Q: How does a small protein grip a site that mixes exposed backbone, acidic side chains and small hydrophobic patches? That is the problem posed by the sulfur carrier protein FdhD from Bacteroidota.

The target sequence: MQPRVKPVQVIKYSSQTPEKEMDDLVIIEEPLAIRIGYGAIHQRLQKNLSVTMRTPGHDFELTLGFLYSEGIIQHLSQVQSIRYCTELQRQEEHENIVRVELSPDLDLSQTLYERNFMASSSCGICGKAQIESLEQQQCLTLNNWEYHISPTFLWEIEAKLTQNQTLFSYTGGAHAVAIYENTGELVLLREDIGRHNALDKVIGAKLGLEKQAIAPILVLSSRVSYEMIQKSIMAQFPIIVAVGAPSSLAVELAQQFGITLIAFLRKGKFNVYSHEYRVQ

The starting 70-residue minibinder: QKLDKKEFFKEMKQLFDLAGVPYTEKELKMLFNVGKRRSGDDENVTTEIFVELSKVLFDPYEELIRKANQ

Modelled complex:
């Protein structure tokens, strides 16, 4: 098990008092390599899919959420096993390499080809192309999903997040992602140094919930980029609340896919960027 | 209830040993100083802050997942 924080000595400067040496905590940032085994029973293949800089903890949820967001899996039944690699070249790699054995029934040739092509190509990349990519993945529009969020809940959301952001409370260095029932009950929250990793941890955790708990409200402590909204569309969240501001493409995607995007939370203020009929 | 320095070091060493993670006496002292500040106590760490620190250091949920995968 790896630690999530490290003690450091700092010098605290203040306009009101002299500088002071003190001990504090910083969030840990370590690589996580994601490897898959796939293909027919008699012709198993391997691929190193990604390396991400993450905070240790919930690594299997992070991995499963990543595979889901990338369209590599659609359901946990397609995952035969998930484990840390024990065949290490270096001791420092302990619990930094995850291997997933995928069902031999999965045909990933097209999916993995498209990933390699996008990684090597720079031509024709634009916001419209990214929207078309999501349509090709058969992401459903959520316009007809009858969920609501009250302004009362929205006024309270920063306090609710703060109560459960323990890594941020100690370090100031973590992003949080949480999901809520339509009633306003917290289902789960995850923290990471990377906002995309925190979201993948939540998505992966959601995949493991019995009976697919209904949690239509996604709350982000960060800003909303294209990648955050794309993962949210794949995971079918009709209501997204973010403390930070959205990008132009995030707004376009939310409008296109029927997502109520609420963002730029400040003292007693927020903006609604799309599908405002869910704010009641 | 509160933990003095000796009790805090004993409990924190057990936590690191259970996790299989090496530590130094300097790191334990720094964690104790963080715990005292969070507790608002010049000499001791409250049990509430000790539990909170333990969760900040190591994810107890990860241990449950590992046991389920054995």
């Amino acid at each position: 098990m790896q630690p999530r924080v490290k003690p450091v000595q700092v010098i605290k400067y203040s306009s009101q008092t002299p500088e002071k040496e003190m001990d504090d905590l910083v969030i840990i940032e370590e690589p996580l390599a994601i490897r898959i085994g796939y293909g027919a029973i008699h012709q198993r293949l391997q691929k190193n899919l990604s390396v991400t800089m993450r905070t240790p903890g919930h690594d299997f949820e992070l991995t499963l959420g990543f595979l889901y967001s990338e369209g590599i899996i659609q359901h946990l039944s397609q995952v035969q096993s998930i484990r840390y690699c024990t065949e290490l070249q270096r001791q420092e790699e302990h619990e930094n390499i995850v291997r997933v054995e995928l069902s031999p029934d999965l045909d990933l040739s097209q999916t993995l080809y498209e990933r390699n092509f996008m990684a090597s190509s720079s031509c024709g990349i634009c916001g419209k192309a990214q929207i078309e990519s999501l349509e090709q993945q058969q992401c459903l529009t959520l316009n007809n999903w009858e969920y609501h969020i009250s302004p009362t809940f929205l006024w309270e959301i920063e306090a609710k997040l703060t109560q459960n952001q323990t890594l941020f409370s100690y370090t100031g260095g973590a992003h949080a992602v949480a999901i809520y029932e339509n009633t306003g009950e917290l289902v789960l929250l995850r923290e990471d140094i990377g906002r995309h990793n925190a979201l993948d941890k939540v998505i992966g955790a959601k995949l493991g919930l019995e009976k697919q708990a209904i949690a239509p409200i996604l709350v982000l402590s960060s800003r909303v980029s294209y990648e955050m909204i794309q993962k949210s569309i794949m995971a079918q969240f009709p209501i997204i609340v973010a403390v930070g501001a959205p990008s132009s493409l995030a707004v376009e995607l939310a409008q296109q896919f029927g997502i109520t995007l609420i963002a730029f939370l400040r003292k007693g203020k927020f903006n609604v960027y799309s599908h405002e009929y869910r704010v009641q | 209830q509160k933990l003095d320095k000796k009790e805090f070091f004993k409990e924190m060493k057990q936590l690191f040993d259970l996790a299989g993670v090496p530590y130094t006496e300097k790191e334990l002292k720094m964690l104790f100083n963080v715990g005292k500040r969070r507790s608002g106590d010049d000499e001791n760490v409250t049990t509430e802050i000790f539990v909170e620190l333990s969760k900040v250091l190591f994810d107890p949920y990860e241990e449950l997942i590992r046991k389920a995968n054995q």

A: It pairs hydrogen bonds with nonpolar contact. The binder's second helix lies across target Pro7 and Asp23 to Leu25, while its third meets target Arg4, Val5 and Tyr170. All structures and outcomes here are computed, not measured.

Q: In round one, what is the expected effect of Glu27→Ile + Glu52→Ala + Val56→Tyr + Asp59→Asn in the binder?

A: Binding is expected to diminish greatly, so the start remains the incumbent, the best design so far. Originally, binder Glu27 touches target Pro7, Glu52 and Asp59 hydrogen-bond to target Tyr170 and His58 respectively, and Val56 sits among target Val5, Thr166 and Tyr170. The mutant cannot be placed reliably. Lost bonds or crowding may contribute, but no single mutation can be blamed.

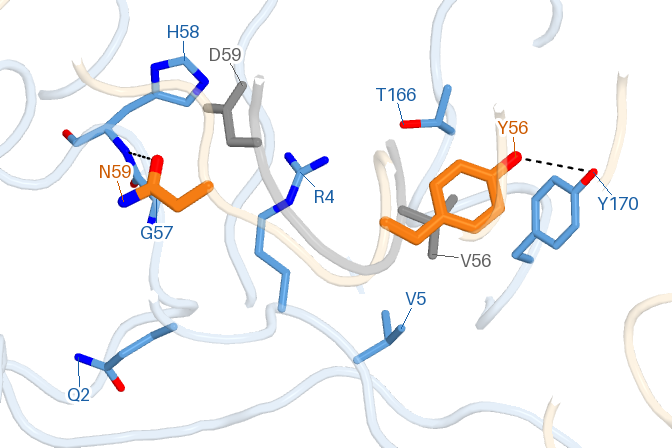
Val56→Tyr + Asp59→Asn, with old side chains gray, new ones orange, and target residues including Val5, His58 and Tyr170 blue. In every panel, a dashed line is a polar contact in that particular model; the text follows the consensus of the predictions, so the two can differ.

Q: What is the expected binding outcome of Leu31→Ile?

A: Probably unchanged binding, by the prediction. Both isomers rest against target Pro7 from the second helix, and leucine stays.

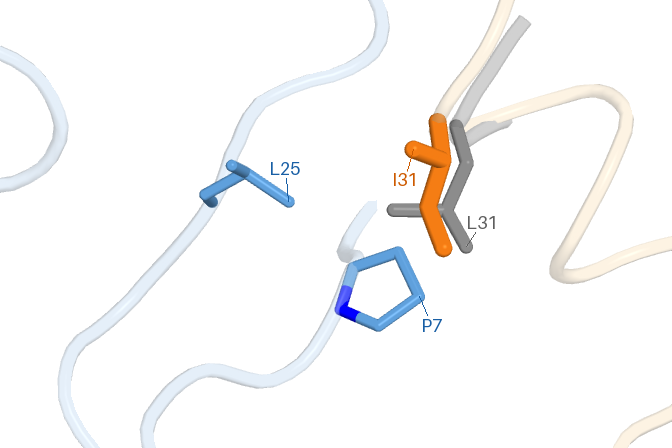
Leu31→Ile beside target Pro7 and Leu25.

Q: Will the target be bound less tightly after Met30→Tyr?

A: Yes, less tightly in the model, so methionine stays. Either residue spans target Pro7, Val8, Gln9 and Asp23, so the contacts don't explain the loss. Perhaps a flexible chain fits these strands better than a rigid ring.

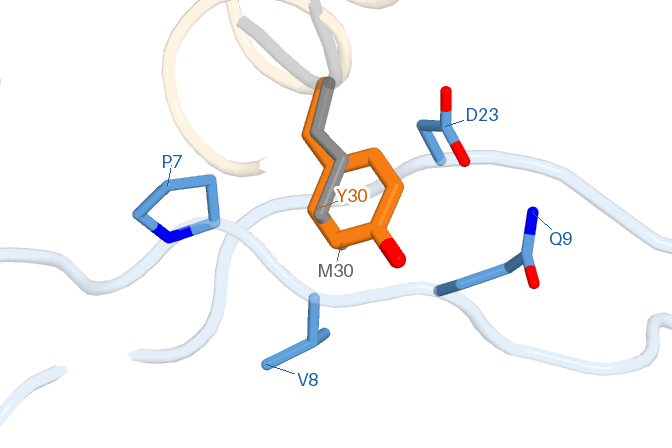
Met30→Tyr with target Pro7, Val8, Gln9 and Asp23.

Q: What effect is expected from Leu31→Tyr?

A: It is expected to enhance binding, and it joins the incumbent. Tyrosine keeps leucine's contact with target Pro7 and also reaches Leu25. The larger side chain plausibly bridges these two hydrophobic residues.

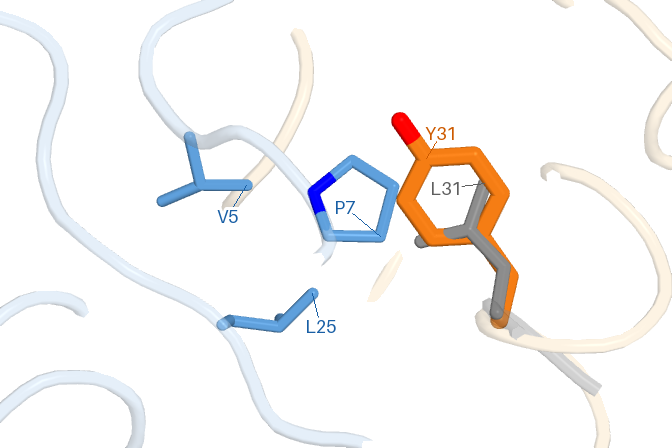
Leu31→Tyr near target Val5, Pro7 and Leu25.

Q: What outcome is expected for Pro60→Gly?

A: Improved binding is predicted, and glycine is carried forward. In the loop before the binder's fourth helix, proline has no lasting target contact, and glycine only grazes target Met1. Elsewhere, binder Leu64 gains contact with that methionine, while binder Tyr61 leaves target His58. Binder Glu62 loses a hydrogen bond to target Tyr84 but escapes the like charge of target Asp59. A more flexible loop may let the helix resettle.

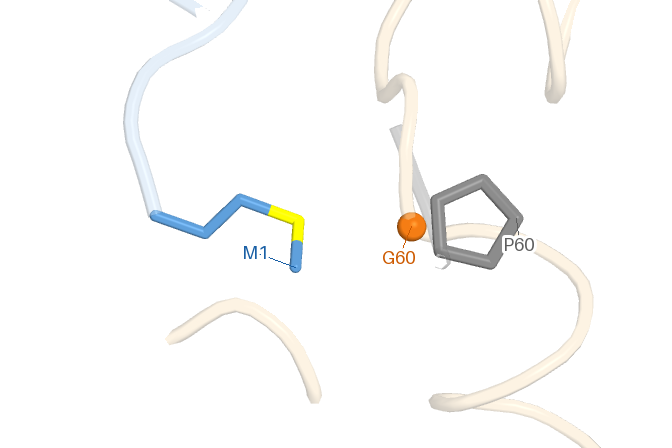
Pro60→Gly with target Met1.

Q: Does Gly60→Val loosen the hold on the target?

A: Yes, the predicted hold is looser, so glycine remains. Valine makes fuller contact with target Met1, yet fares worse. Since proline and valine both restrict the backbone, freedom to turn may matter more here than contact.

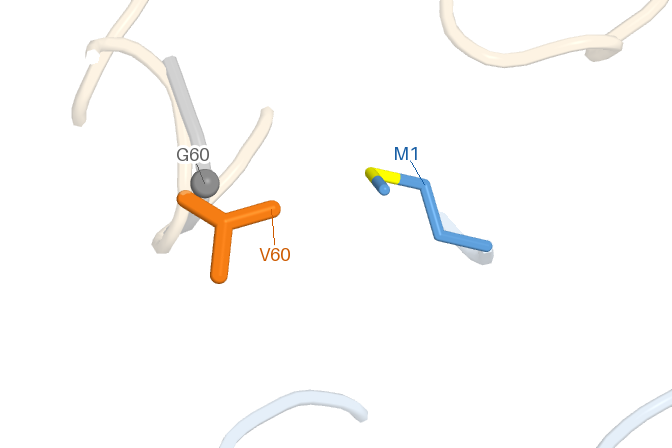
Gly60→Val beside target Met1.

Q: How is Ala19→Glu expected to affect binding?

A: It is expected to diminish binding, and alanine stays. From the first helix, alanine just brushes target Met1. Glutamate leans against it, while binder Leu64 loses its contact there. A charged group may be displacing a better hydrophobic partner.

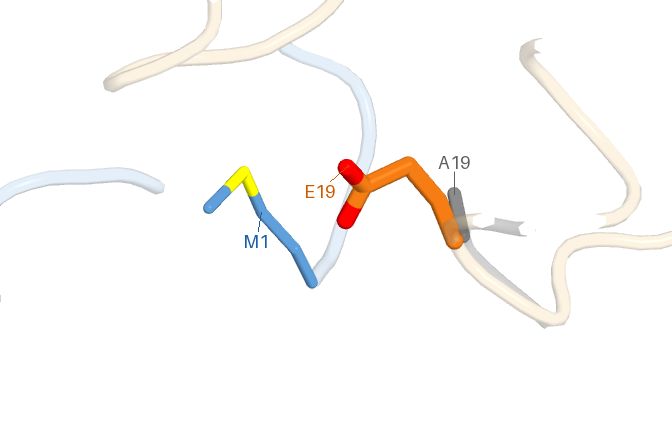
Ala19→Glu next to target Met1.

Q: What is the likely outcome of Val56→Gln?

A: Weaker binding is predicted, so valine stays. Glutamine keeps the backbone hydrogen bond to target Arg4 and the contact with Val5. It trades valine's packing against target Thr166 and Tyr170 for contact with Leu167 and hydrogen bonds to the backbone of Thr166 and Ser169. Meanwhile, binder Val34 loses target Tyr170, and binder Arg38 loses its bonds to target Ser169. The new bonds apparently fail to repay that disruption.

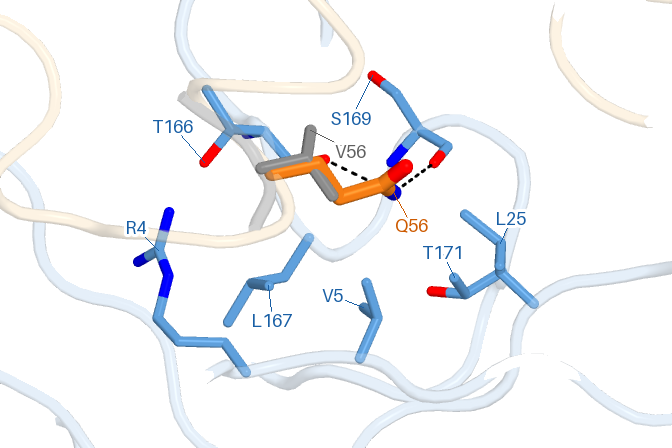
Val56→Gln among target Arg4, Val5, Thr166, Leu167 and Ser169.

Q: Will the target be held less tightly after Val34→Ile?

A: No, about equally tightly in the model, and the incumbent stands. Both second-helix residues touch target Asp23, Asp24, Leu25 and Tyr170, so the extra carbon finds no new partner.

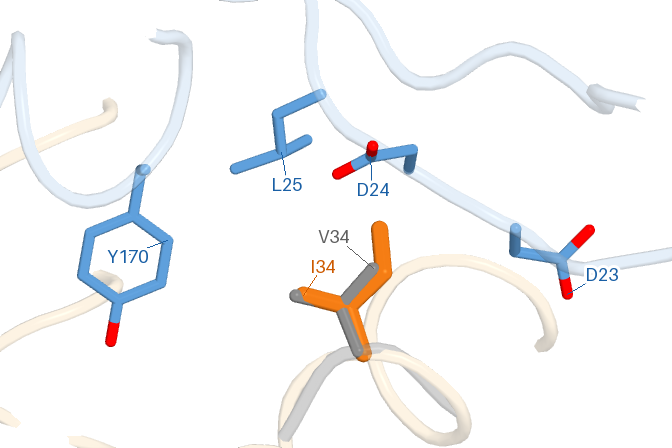
Val34→Ile with target Asp23, Asp24, Leu25 and Tyr170.

Q: What is the expected effect of Asp4→Asn + Val21→Gln + Leu57→Ile + Asp59→Ala?

A: They are expected to enhance binding, and all four enter the incumbent. Binder position 4 has no stable target contact either way. At loop position 21, valine meets only target Pro3, whereas glutamine also lies along Met1 and Gln2 and hydrogen-bonds to the Met1 backbone. Binder Ile57 preserves leucine's backbone pairing with target Arg4 and contact with Val5. Binder Ala59 still touches target Arg4 but gives up Gly57 and His58, including a hydrogen bond. Glutamine's amide suits exposed backbone, but this round cannot assign the credit.

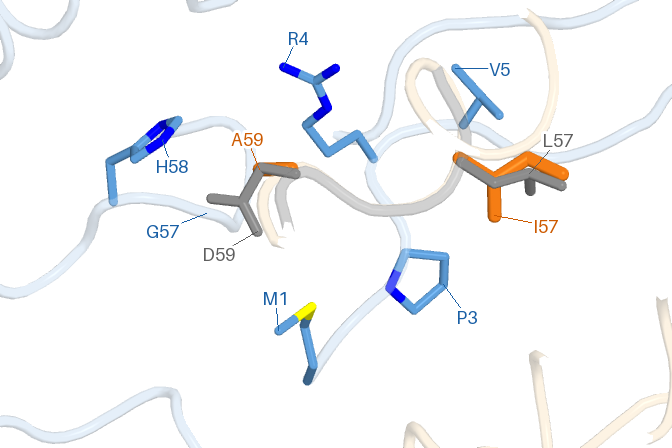
Leu57→Ile + Asp59→Ala near target Arg4, Val5, Gly57 and His58.

Q: What binding outcome is expected of Gln21→Glu?

A: Little change is predicted, so glutamine stays. Glutamate still lies along target Met1 to Pro3, but swaps the Met1 backbone bond for one to target His94 and approaches the like-charged target Glu95. These effects may cancel.

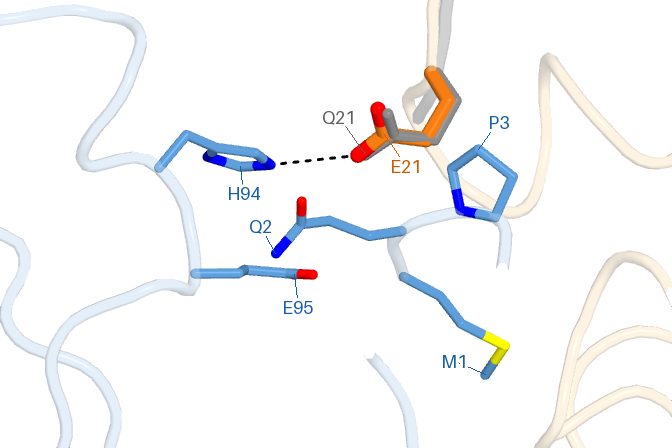
Gln21→Glu with target Met1, Gln2, Pro3, His94 and Glu95.

Q: Is the target bound less tightly after Lys29→Trp?

A: No, computed binding is about as tight, and lysine stays. Either side chain only skims target Asp23 from the second helix, so the large ring seems to have little to cover.

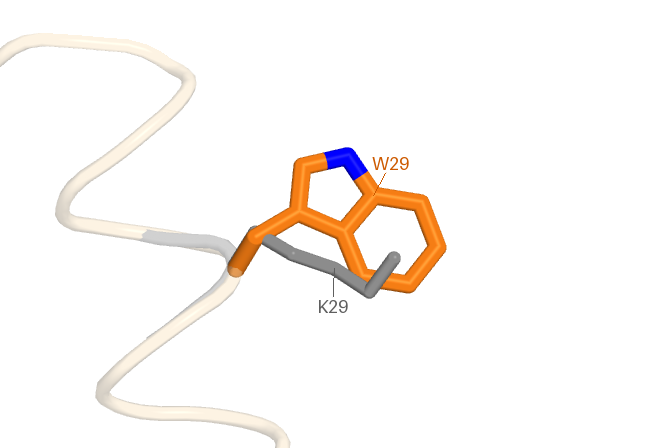
Lys29→Trp, with no target residue close enough to draw.

Q: What should be expected from Lys6→Ala + Lys29→Gln + Lys55→Arg + Ile65→Val?

A: Essentially no effect on predicted binding, and none is kept. Binder positions 6 and 65 lack steady target contacts before and after, 29 still skims target Asp23, and 55 keeps its backbone bond to target Arg4. At target Met1, binder Glu63 gains a contact while binder Gln21 loses its hydrogen bond. Individual effects could be offsetting each other.

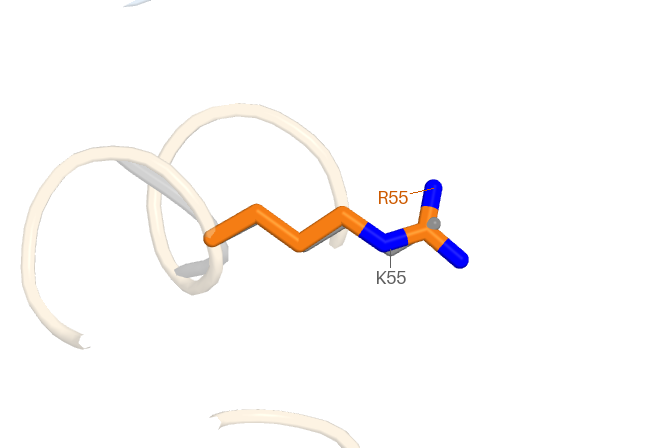
Lys55→Arg, with no target residue near enough to show.

Q: What is the expected outcome of Tyr31→Phe?

A: Modelled binding is about unchanged, and tyrosine stays. Both rings touch target Pro7 and Leu25, whereas leucine and isoleucine reach only Pro7. This suggests that the ring matters more than the hydroxyl.

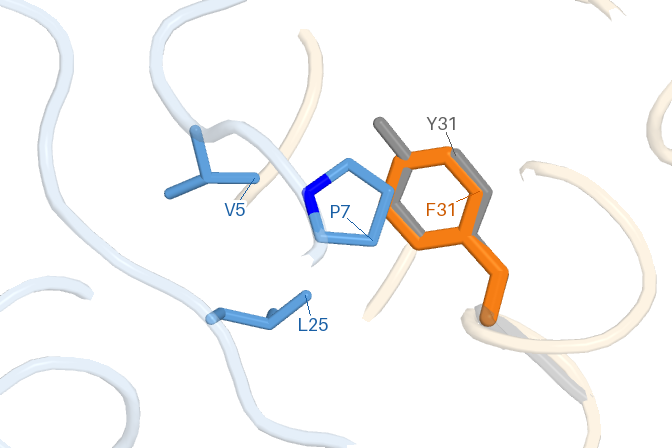
Tyr31→Phe beside target Val5, Pro7 and Leu25.

Q: Will Leu53→Ile weaken the grip?

A: No, the predicted grip is similar, so leucine remains. Both isomers offer target Tyr170 a nonpolar surface from the third helix.

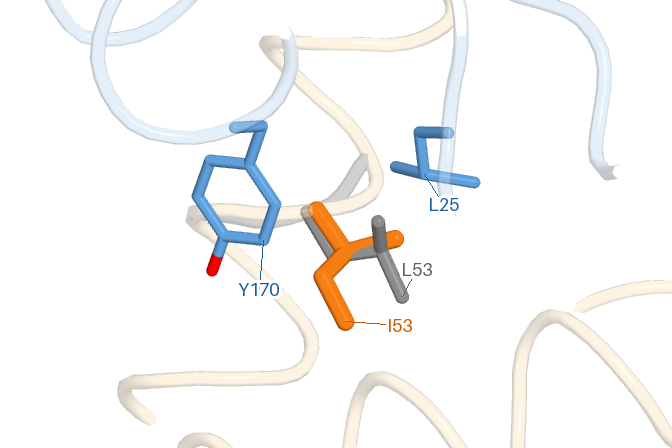
Leu53→Ile with target Leu25 and Tyr170.

Q: What is Lys55→Gln expected to do?

A: It is expected to have no appreciable effect, and lysine stays. This third-helix position bonds to target Arg4 through its own backbone, which lysine, arginine and glutamine all supply.

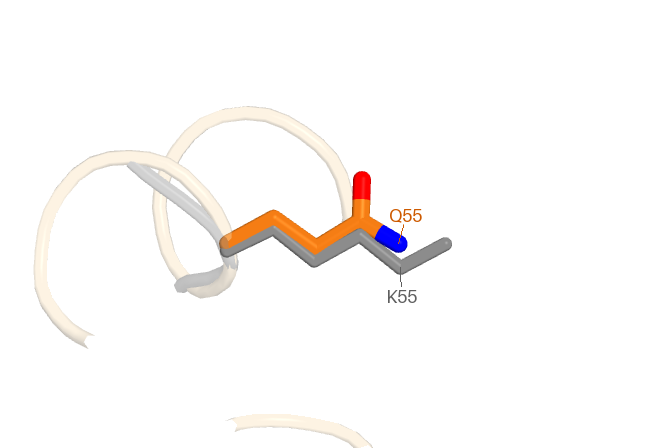
Lys55→Gln, with no target residue within drawing range.

Q: Which design comes out best overall?

A: The incumbent from round ten, predicted to bind far better than the start. It carries Asp4→Asn + Val21→Gln + Leu31→Tyr + Leu57→Ile + Asp59→Ala + Pro60→Gly.

Its sequence: QKLNKKEFFKEMKQLFDLAGQPYTEKELKMYFNVGKRRSGDDENVTTEIFVELSKVIFAGYEELIRKANQ

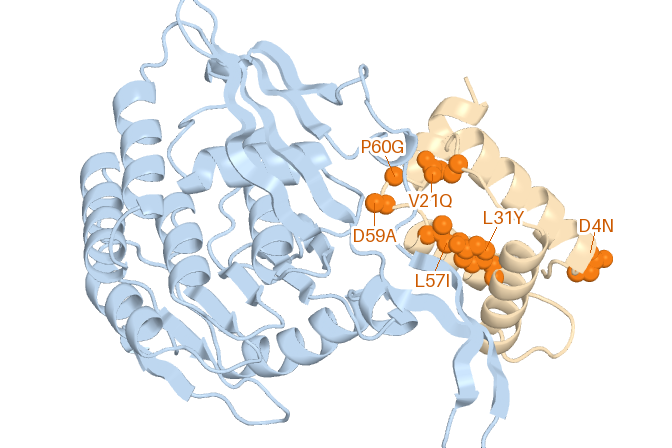
The whole final complex, with the target pale blue, the binder pale orange, and side chains that differ from the start as orange spheres.

Q: What does this target want from a binder?

A: Over the target's strands, the predictions favor methionine at binder position 30 and an aromatic ring at 31. Around target Tyr170, they favor keeping aliphatic residues at binder 34, 53 and 56. Binder Asn33 and Arg37 bond with target Asp23 and Asp24, and binder Arg38 and Glu52 with target Ser169 and Tyr170, though none of these is varied alone.

Along the target's N-terminal stretch, the favored design uses backbone hydrogen bonds from binder 19 and 55 to 57, with packing from binder Phe58 and Leu64. Alanine suits binder 19, glutamine or glutamate serves at 21, and glycine suits 60. The predictions argue against tyrosine at 30, glutamate at 19, glutamine at 56, and proline or valine at 60, even where the side chain adds contacts of its own.